# Fitting a nanobody to a DUF2203 surface

The surface this nanobody covers, on a DUF2203 domain-containing protein from Vulgatibacter, combines hydrophobic side chains on strands, the start of the chain and an acidic loop.

Target sequence: MPSRLFSQSEANSLVPTLQLSFATISEMRSGVEELLADLASGDPTRIAGILRGEEPVPPGEEPRIEKLQSLIVELGEAVESVVAQGVIIQELDPGMVDFPSLFDGRVVLLSWQYGEHAVEYFHELDDGFESRAPLPDAHPVLH

Starting nanobody: DVQLQASGGGSVQAGGSLRLSCVASQNISRLQSVGWYRQVPGSQRERVALILGELIDYAGSVEGRFTISRDNAKNSIYLQMNNLKPEDSAVYYCRARKSKIYWGQGTQVTVSS

Predicted complex (target, then binder):
């Protein structure tokens, strides 16, 4: 029971938005990594505890922790925004998505990676990105 | 690596029900897909049910009778099998995919007429 099925044309219509979304996600991930490096004294477990409210914020680090929390929330919202379009995120870096589609009476996955200008590949539901194959010149899926 | 432990198989009369469970060693919320497959000796393993994101897909032969579900809090994937038929008899495997494919050990389901 898919929440949404895409034609190749519908998937292609999202590519400009997905390019922007993954560029933004990449920028946010870099910001998180930079803040973690500034806070990391070699104890990522403690930082995780601080973010969960299980450990006190060290004196003087409150602004960095607040900024880190804010970026993590924004990153999560950006990822949710992509998923809300009905696509399936396979990887965030590089950005890799699948679009559920109907091909000859069965569901397949149209496949796109950040940087590709269009959706040109597909793979079967139980296969991965590594097994994707070129779409034919005309996608024969009715509907 | 993800380790999967399947259970819940057994013998049942036709028309009966069984519930298969599969417990994963890692958070299943981070898996790209989870599913159930089955194999009869001498045949290839066939997909029975799959969850991929919000997509749920069933083999035609089990649609309406089987329900796949997951419980992220328990790191578990389930297959509720209702109205079982003798042709449902097989070894059932849970499967997960992330960067690669992980298989559980099989659990035997035997449906007698």
């Amino acid at each position: 029971m898919p929440s949404r099925l895409f034609s190749q044309s519908e998937a292609n219509s999202l590519v400009p938005t997905l390019q922007l979304s993954f560029a933004t996600i990449s920028e946010m991930r870099s910001g998180v990594e930079e803040l973690l490096a500034d806070l990391a004294s070699g104890d990522p477990t403690r930082i995780a505890g601080i973010l969960r409210g299980e450990e006190p914020v060290p004196p003087g680090e409150e602004p960095r922790i607040e900024k880190l929390q804010s970026l993590i929330v924004e990153l999560g919202e950006a990822v949710e925004s992509v998923v809300a379009q009905g696509v399936i995120i396979q990887e965030l870096d590089p950005g890799m998505v699948d679009f559920p589609s109907l091909f000859d009476g069965r569901v397949v996955l149209l496949s796109w990676q950040y940087g590709e200008h269009a959706v040109e590949y597909f793979h079967e539901l139980d296969d991965g990105f590594e097994s994707r194959a070129p779409l034919p010149d005309a996608h024969p899926v009715l509907h | 690596d993800v380790q999967l432990q399947a259970s819940g198989g057994g013998s049942v009369q036709a028309g009966g029900s069984l519930r298969l469970s599969c417990v994963a060693s890692q958070n299943i919320s981070r898996l790209q897909s989870v599913g159930w497959y089955r194999q009869v000796p001498g045949s290839q393993r066939e997909r029975v049910a799959l969850i991929l994101g919000e997509l749920i897909d069933y083999a035609g032969s089990v649609e309406g009778r089987f329900t796949i579900s997951r419980d992220n809090a328990k790191n578990s994937i389930y297959l509720q099998m209702n109205n079982l038929k003798p042709e449902d008899s097989a070894v059932y495997y849970c499967r997960a995919r992330k960067s690669k494919i992980y298989w559980g050990q099989g659990t035997q389901v035997t449906v007698s007429s």

Numbering runs sequentially along each chain, without an antibody scheme. Each mutant is built on the parent sequence, meaning the best design so far. However plausible they look, all structures and binding effects here are computed, not measured.

## The strands and the acidic loop

How does binding shift, if at all, with L to F at position 55 and I to V at position 101?

Prediction: It shifts sharply upward, and this mutant becomes the parent sequence. Binder L55 touches target P2 and L125, whereas F55 lies against P2, I88, P100 and V107. Binder position 101 makes no lasting contact, so the ring is the likelier cause, though neither edit is tested alone.

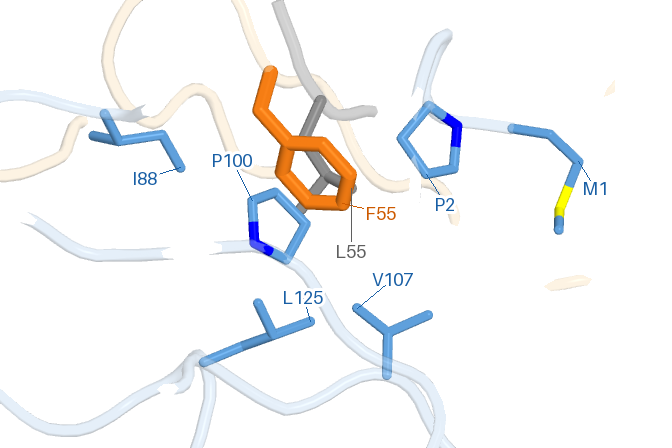
L to F at position 55 (old side chain gray, new orange), with target P2, I88, P100, V107 and L125 in blue. Only one of the repeated predictions is pictured each time, with dashes for its possible hydrogen bonds; the text goes by what most predictions agree on, which may be fewer bonds.

Does R to Q at position 97 make the nanobody bind less well than the parent sequence?

Prediction: Yes, far less well. Binder R97 hydrogen-bonds to the backbone of target D126, rests on D127 and G128, and forms a salt bridge with E130. The mutant has no reliable placement, plausibly because neutral glutamine cannot supply that bridge.

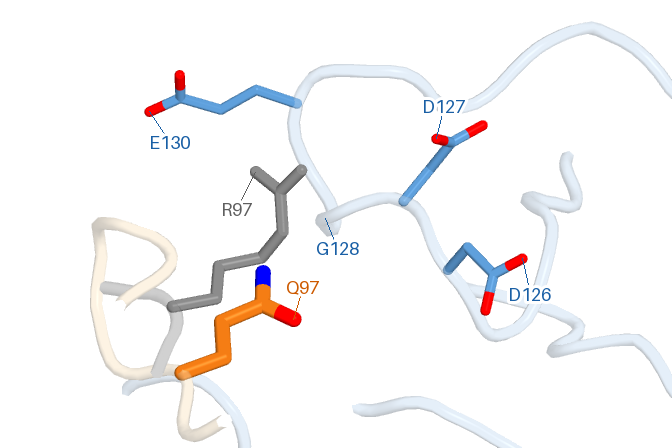
R to Q at position 97, beside target D126, D127, G128 and E130.

Would the mutant with R to K at position 95 bind the target better or worse than the parent sequence?

Prediction: Much worse. Both side chains hydrogen-bond to the backbone of target D126. Elsewhere, binder F55 loses target I88, while binder Q32 gains a bond to the target's Q90 backbone. These contacts don't readily explain so large a drop.

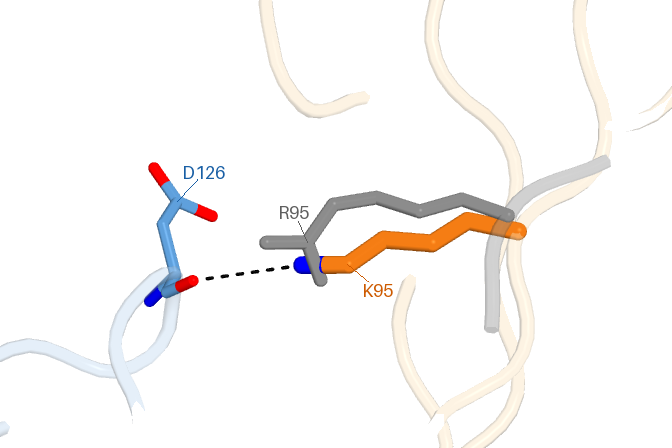
R to K at position 95, beside target D126.

## CDR2 against the hydrophobic patch

With L to M at position 50 and G to L at position 53, does the nanobody hold on as well as before?

Prediction: No, far less well. In the parent sequence, L50 sits against target L125 and G53 grazes target I88. The mutant finds no convincing fit, perhaps for lack of room at the glycine.

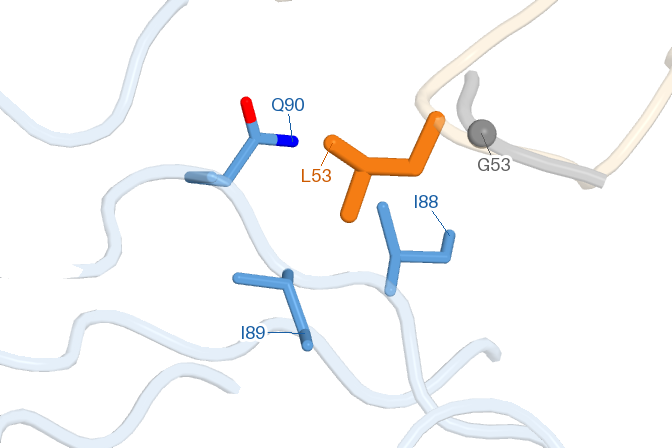
G to L at position 53, overlaid on the parent's pose near target I88, I89 and Q90.

Would L to F at position 52 and F to L at position 55 tighten or loosen the grip?

Prediction: Loosen it greatly. Both original residues contact target I88, and the swap leaves the binding geometry uncertain. A ring at binder position 52 apparently cannot replace the one at 55.

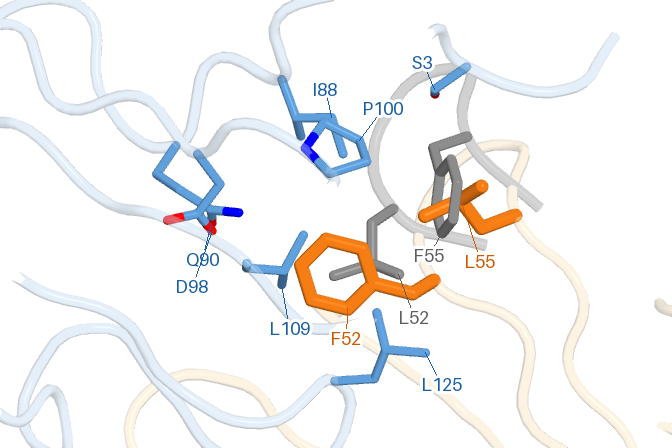
L to F at position 52 and F to L at position 55, near target I88, P100 and L109.

Up, down or flat: binding after L to Y at position 52?

Prediction: About flat, so the parent sequence stays. Tyrosine keeps leucine's contact with target I88, adds D98, L109, H123 and L125, and hydrogen-bonds to Q90 and D98. Binder Y37, F55 and R97 lose contacts, which may cancel the gain.

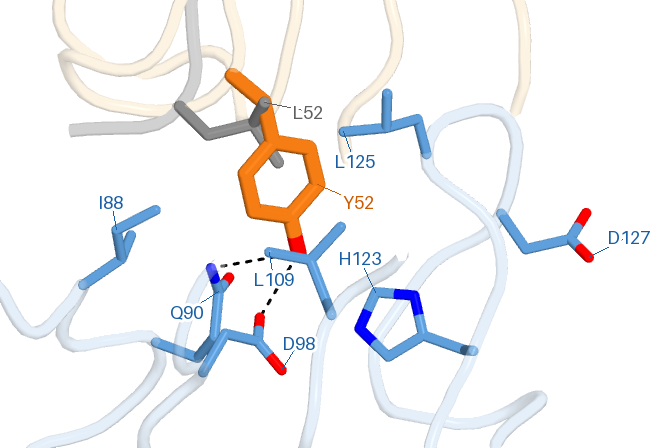
L to Y at position 52, among target I88, Q90, D98, L109, H123 and L125.

What happens to binding with Q to T at position 32 and D to M at position 57?

Prediction: It shifts steeply downward. Binder T32 retains glutamine's contact with target Q90, while binder M57 keeps target L125 and adds V107. The extra packing leaves the loss unexplained.

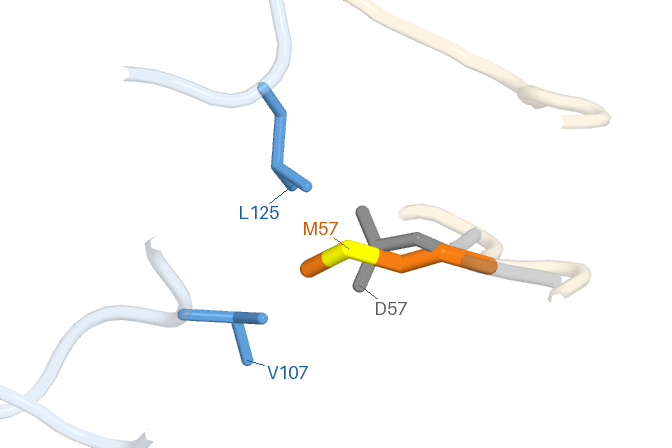
D to M at position 57, beside target V107 and L125.

Does the mutant with D to G at position 57 bind less well than the parent sequence?

Prediction: Yes, much less well. Binder D57 rests against target L125, and with glycine no dependable complex emerges. Lost contact or a floppier backbone could be responsible.

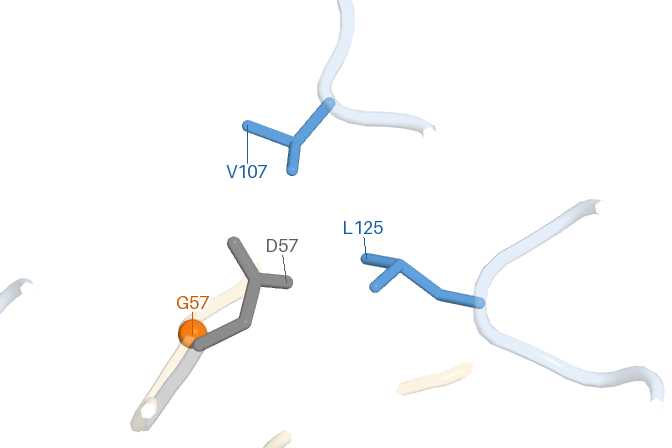
D to G at position 57, beside target V107 and L125.

## CDR3 and the CDR2 turn

Would the mutant with R to K at position 97 and S to I at position 99 bind better or worse?

Prediction: Worse. Lysine keeps target D127 and the E130 salt bridge but loses G128 and the D126 backbone bond. Binder position 99 only brushes target E130 either way, suggesting that arginine offers more than charge.

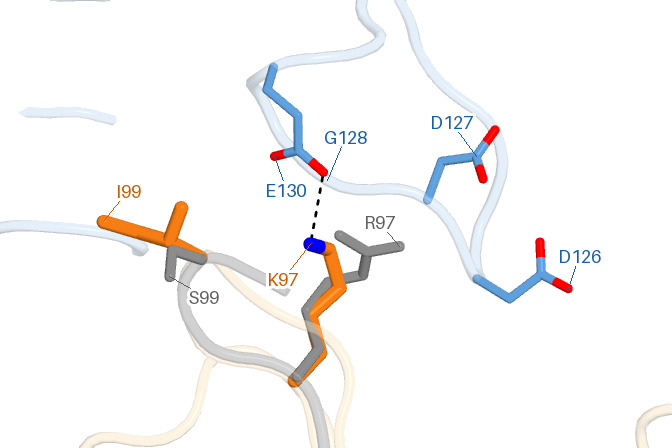
R to K at position 97 and S to I at position 99, near target D126, D127, G128 and E130.

After E to I at position 54 and R to K at position 95, does the nanobody hold on as well?

Prediction: No, far less well, and its placement is uncertain. Binder E54 only skims target V83, while binder R95 bonds to the target's D126 backbone. The lysine edit, already costly alone, could account for the drop.

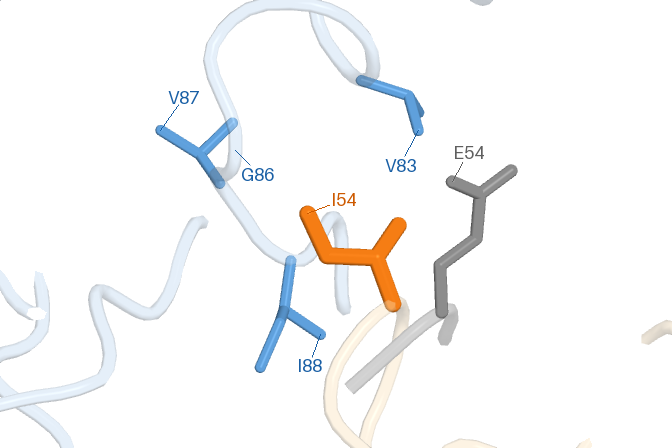
E to I at position 54, overlaid on the parent's pose near target V83 and I88.

Would G to F at position 53 tighten or loosen the grip?

Prediction: Loosen it severely. Glycine scarcely meets target I88, and phenylalanine yields no trustworthy arrangement. As with leucine here, bulk may crowd the interface or distort the turn.

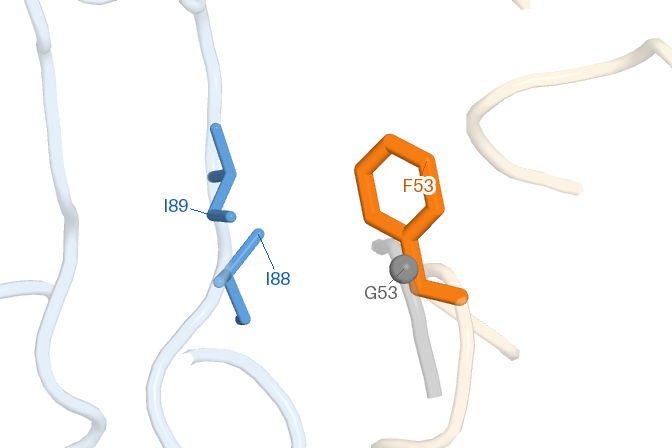
G to F at position 53, beside target I88 and I89.

Up, down or flat: binding after L to I at position 52 and F to L at position 55?

Prediction: Far down, with no clear binding mode. Both edits alter residues touching target I88, and leucine probably cannot cover the patch as the ring does.

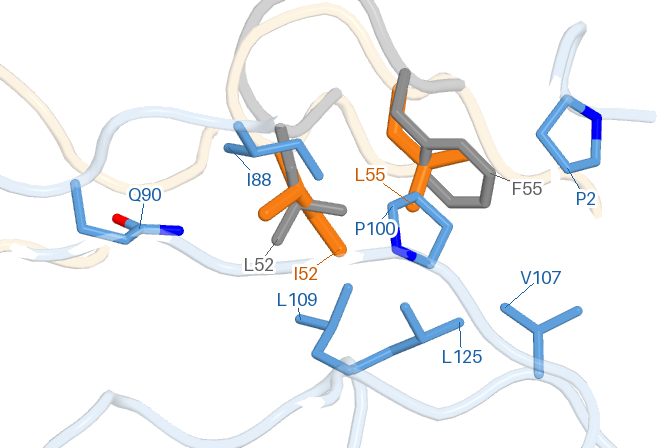
L to I at position 52 and F to L at position 55, overlaid on the parent's pose near target I88, P100 and V107.

How does binding respond to L to F at position 52 and S to L at position 99?

Prediction: It shifts far downward. Binder L52 contacts target I88, and binder S99 grazes target E130. The mutant cannot be placed reliably, so its contacts offer no explanation.

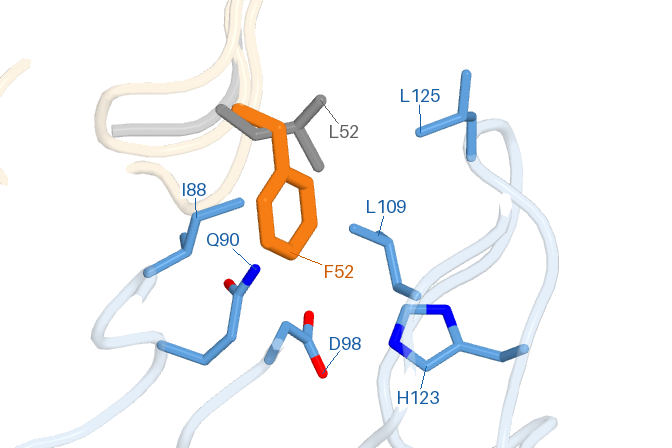
L to F at position 52, overlaid on the parent's pose near target I88, L109 and L125.

With E to N at position 54 and K to G at position 100, does the nanobody bind less well?

Prediction: No, it binds better, and both edits enter the parent sequence. Binder N54 skims target V83 as glutamate does, and binder position 100 makes no stable contact before or after. The contacts don't explain this gain.

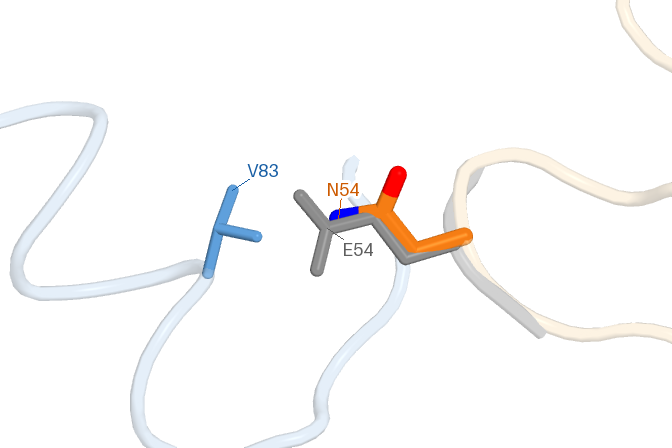
E to N at position 54, beside target V83.

## The strand surface and its polar edge

Would the mutant with F to R at position 55 and S to N at position 99 bind better or worse?

Prediction: Much worse. Arginine keeps target P100 and V107 and hydrogen-bonds to S3, but loses P2 and I88. Binder position 99 trades a glancing contact with target E130 for one with E91. A charge probably suits the hydrophobic patch poorly.

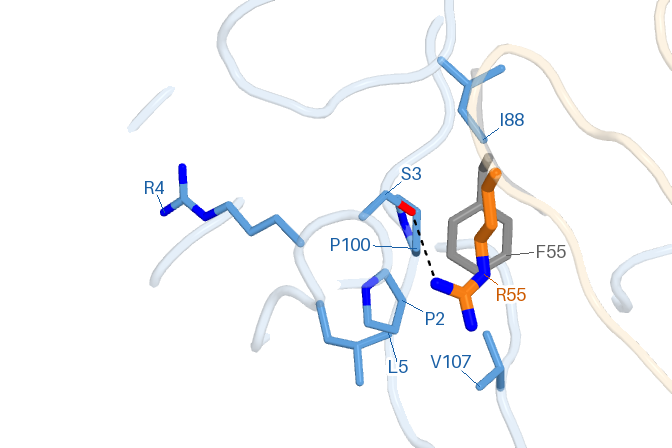
F to R at position 55, among target P2, S3, I88, P100 and V107.

Does the mutant with Q to K at position 32 hold on as well as before?

Prediction: Yes, and even better, making it the parent sequence. Binder Q32 has only a faint contact with target Q90 by now, whereas lysine forms a salt bridge with target E91. That charge pairing likely supplies the gain.

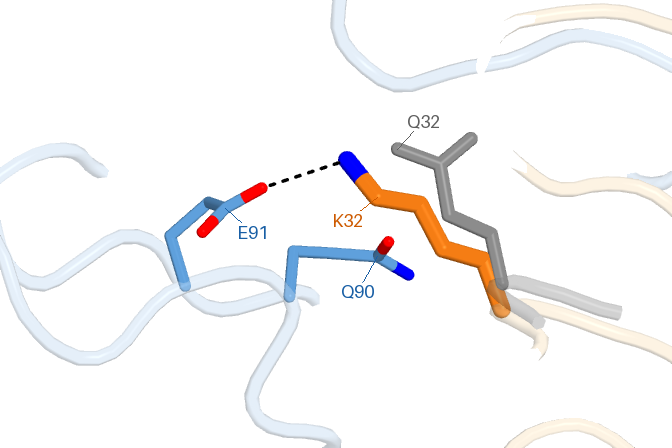
Q to K at position 32, beside target Q90 and E91.

Would L to F at position 52 and F to I at position 55 tighten or loosen the grip?

Prediction: Loosen it greatly. Binder F52 firms up light contacts with target I88, L109 and L125. However, binder F55 now covers target S3, L5, I88, P100 and V107, and isoleucine exchanges S3, L5 and V107 for P2 and L125. Losing that coverage seems to outweigh the added packing.

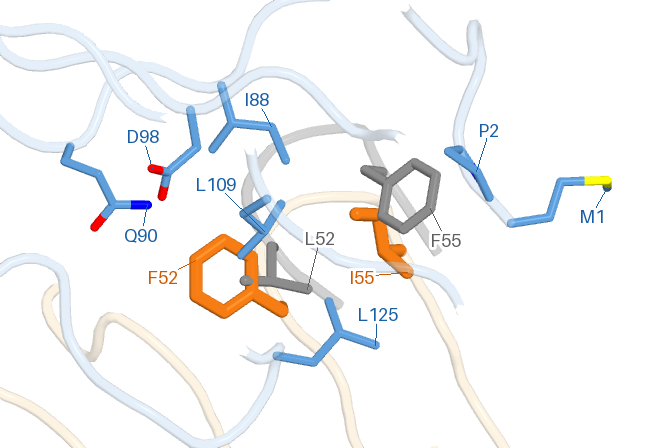
L to F at position 52 and F to I at position 55, near target P2, I88, L109 and L125.

Up, down or flat: binding after F to Q at position 55 and R to T at position 97?

Prediction: Far down, without a credible bound structure. The edits remove both the ring on the hydrophobic patch and the charge paired with target E130, and either loss could matter.

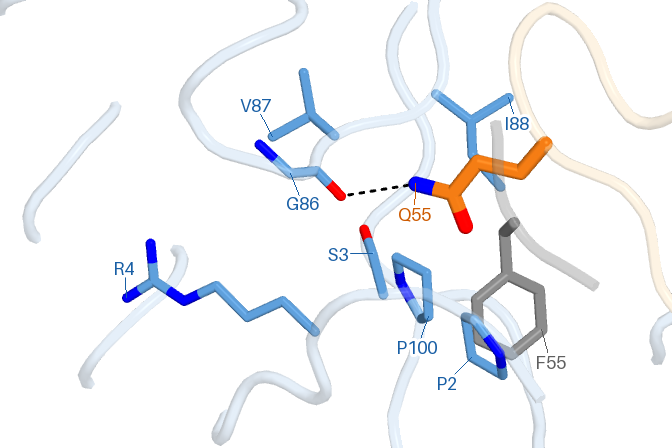
F to Q at position 55, near target P2, S3, I88 and P100.

## What this surface wants

The best design overall: DVQLQASGGGSVQAGGSLRLSCVASQNISRLKSVGWYRQVPGSQRERVALILGNFIDYAGSVEGRFTISRDNAKNSIYLQMNNLKPEDSAVYYCRARKSGVYWGQGTQVTVSS

It carries K32, N54, F55, G100 and V101 and is predicted to bind far better than the start, with moderate confidence in its modelled interface.

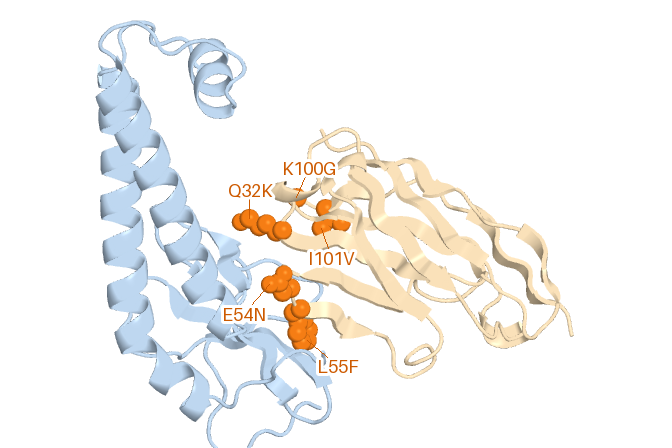
The final complex, with the target pale blue, the binder pale orange and side chains that differ from the start as orange spheres.

The predictions favor phenylalanine at binder position 55, spread over target I88, P100 and V107. Every mutant that replaces it fares much worse, although each also carries a second edit.

They also favor positive side chains facing the target's acidic residues: binder K32 at target E91, and binder R95 and R97 along the acidic loop, where lysine appears a poor substitute. Binder Y37 and R47, never edited, engage target D126, while binder R47, L50 and D57 rest against target L125.

In the binder, the predictions argue against bulk at G53 and against replacing D57. They also caution against chasing contacts for their own sake, since tyrosine at position 52 touches more of the target with no expected gain in binding.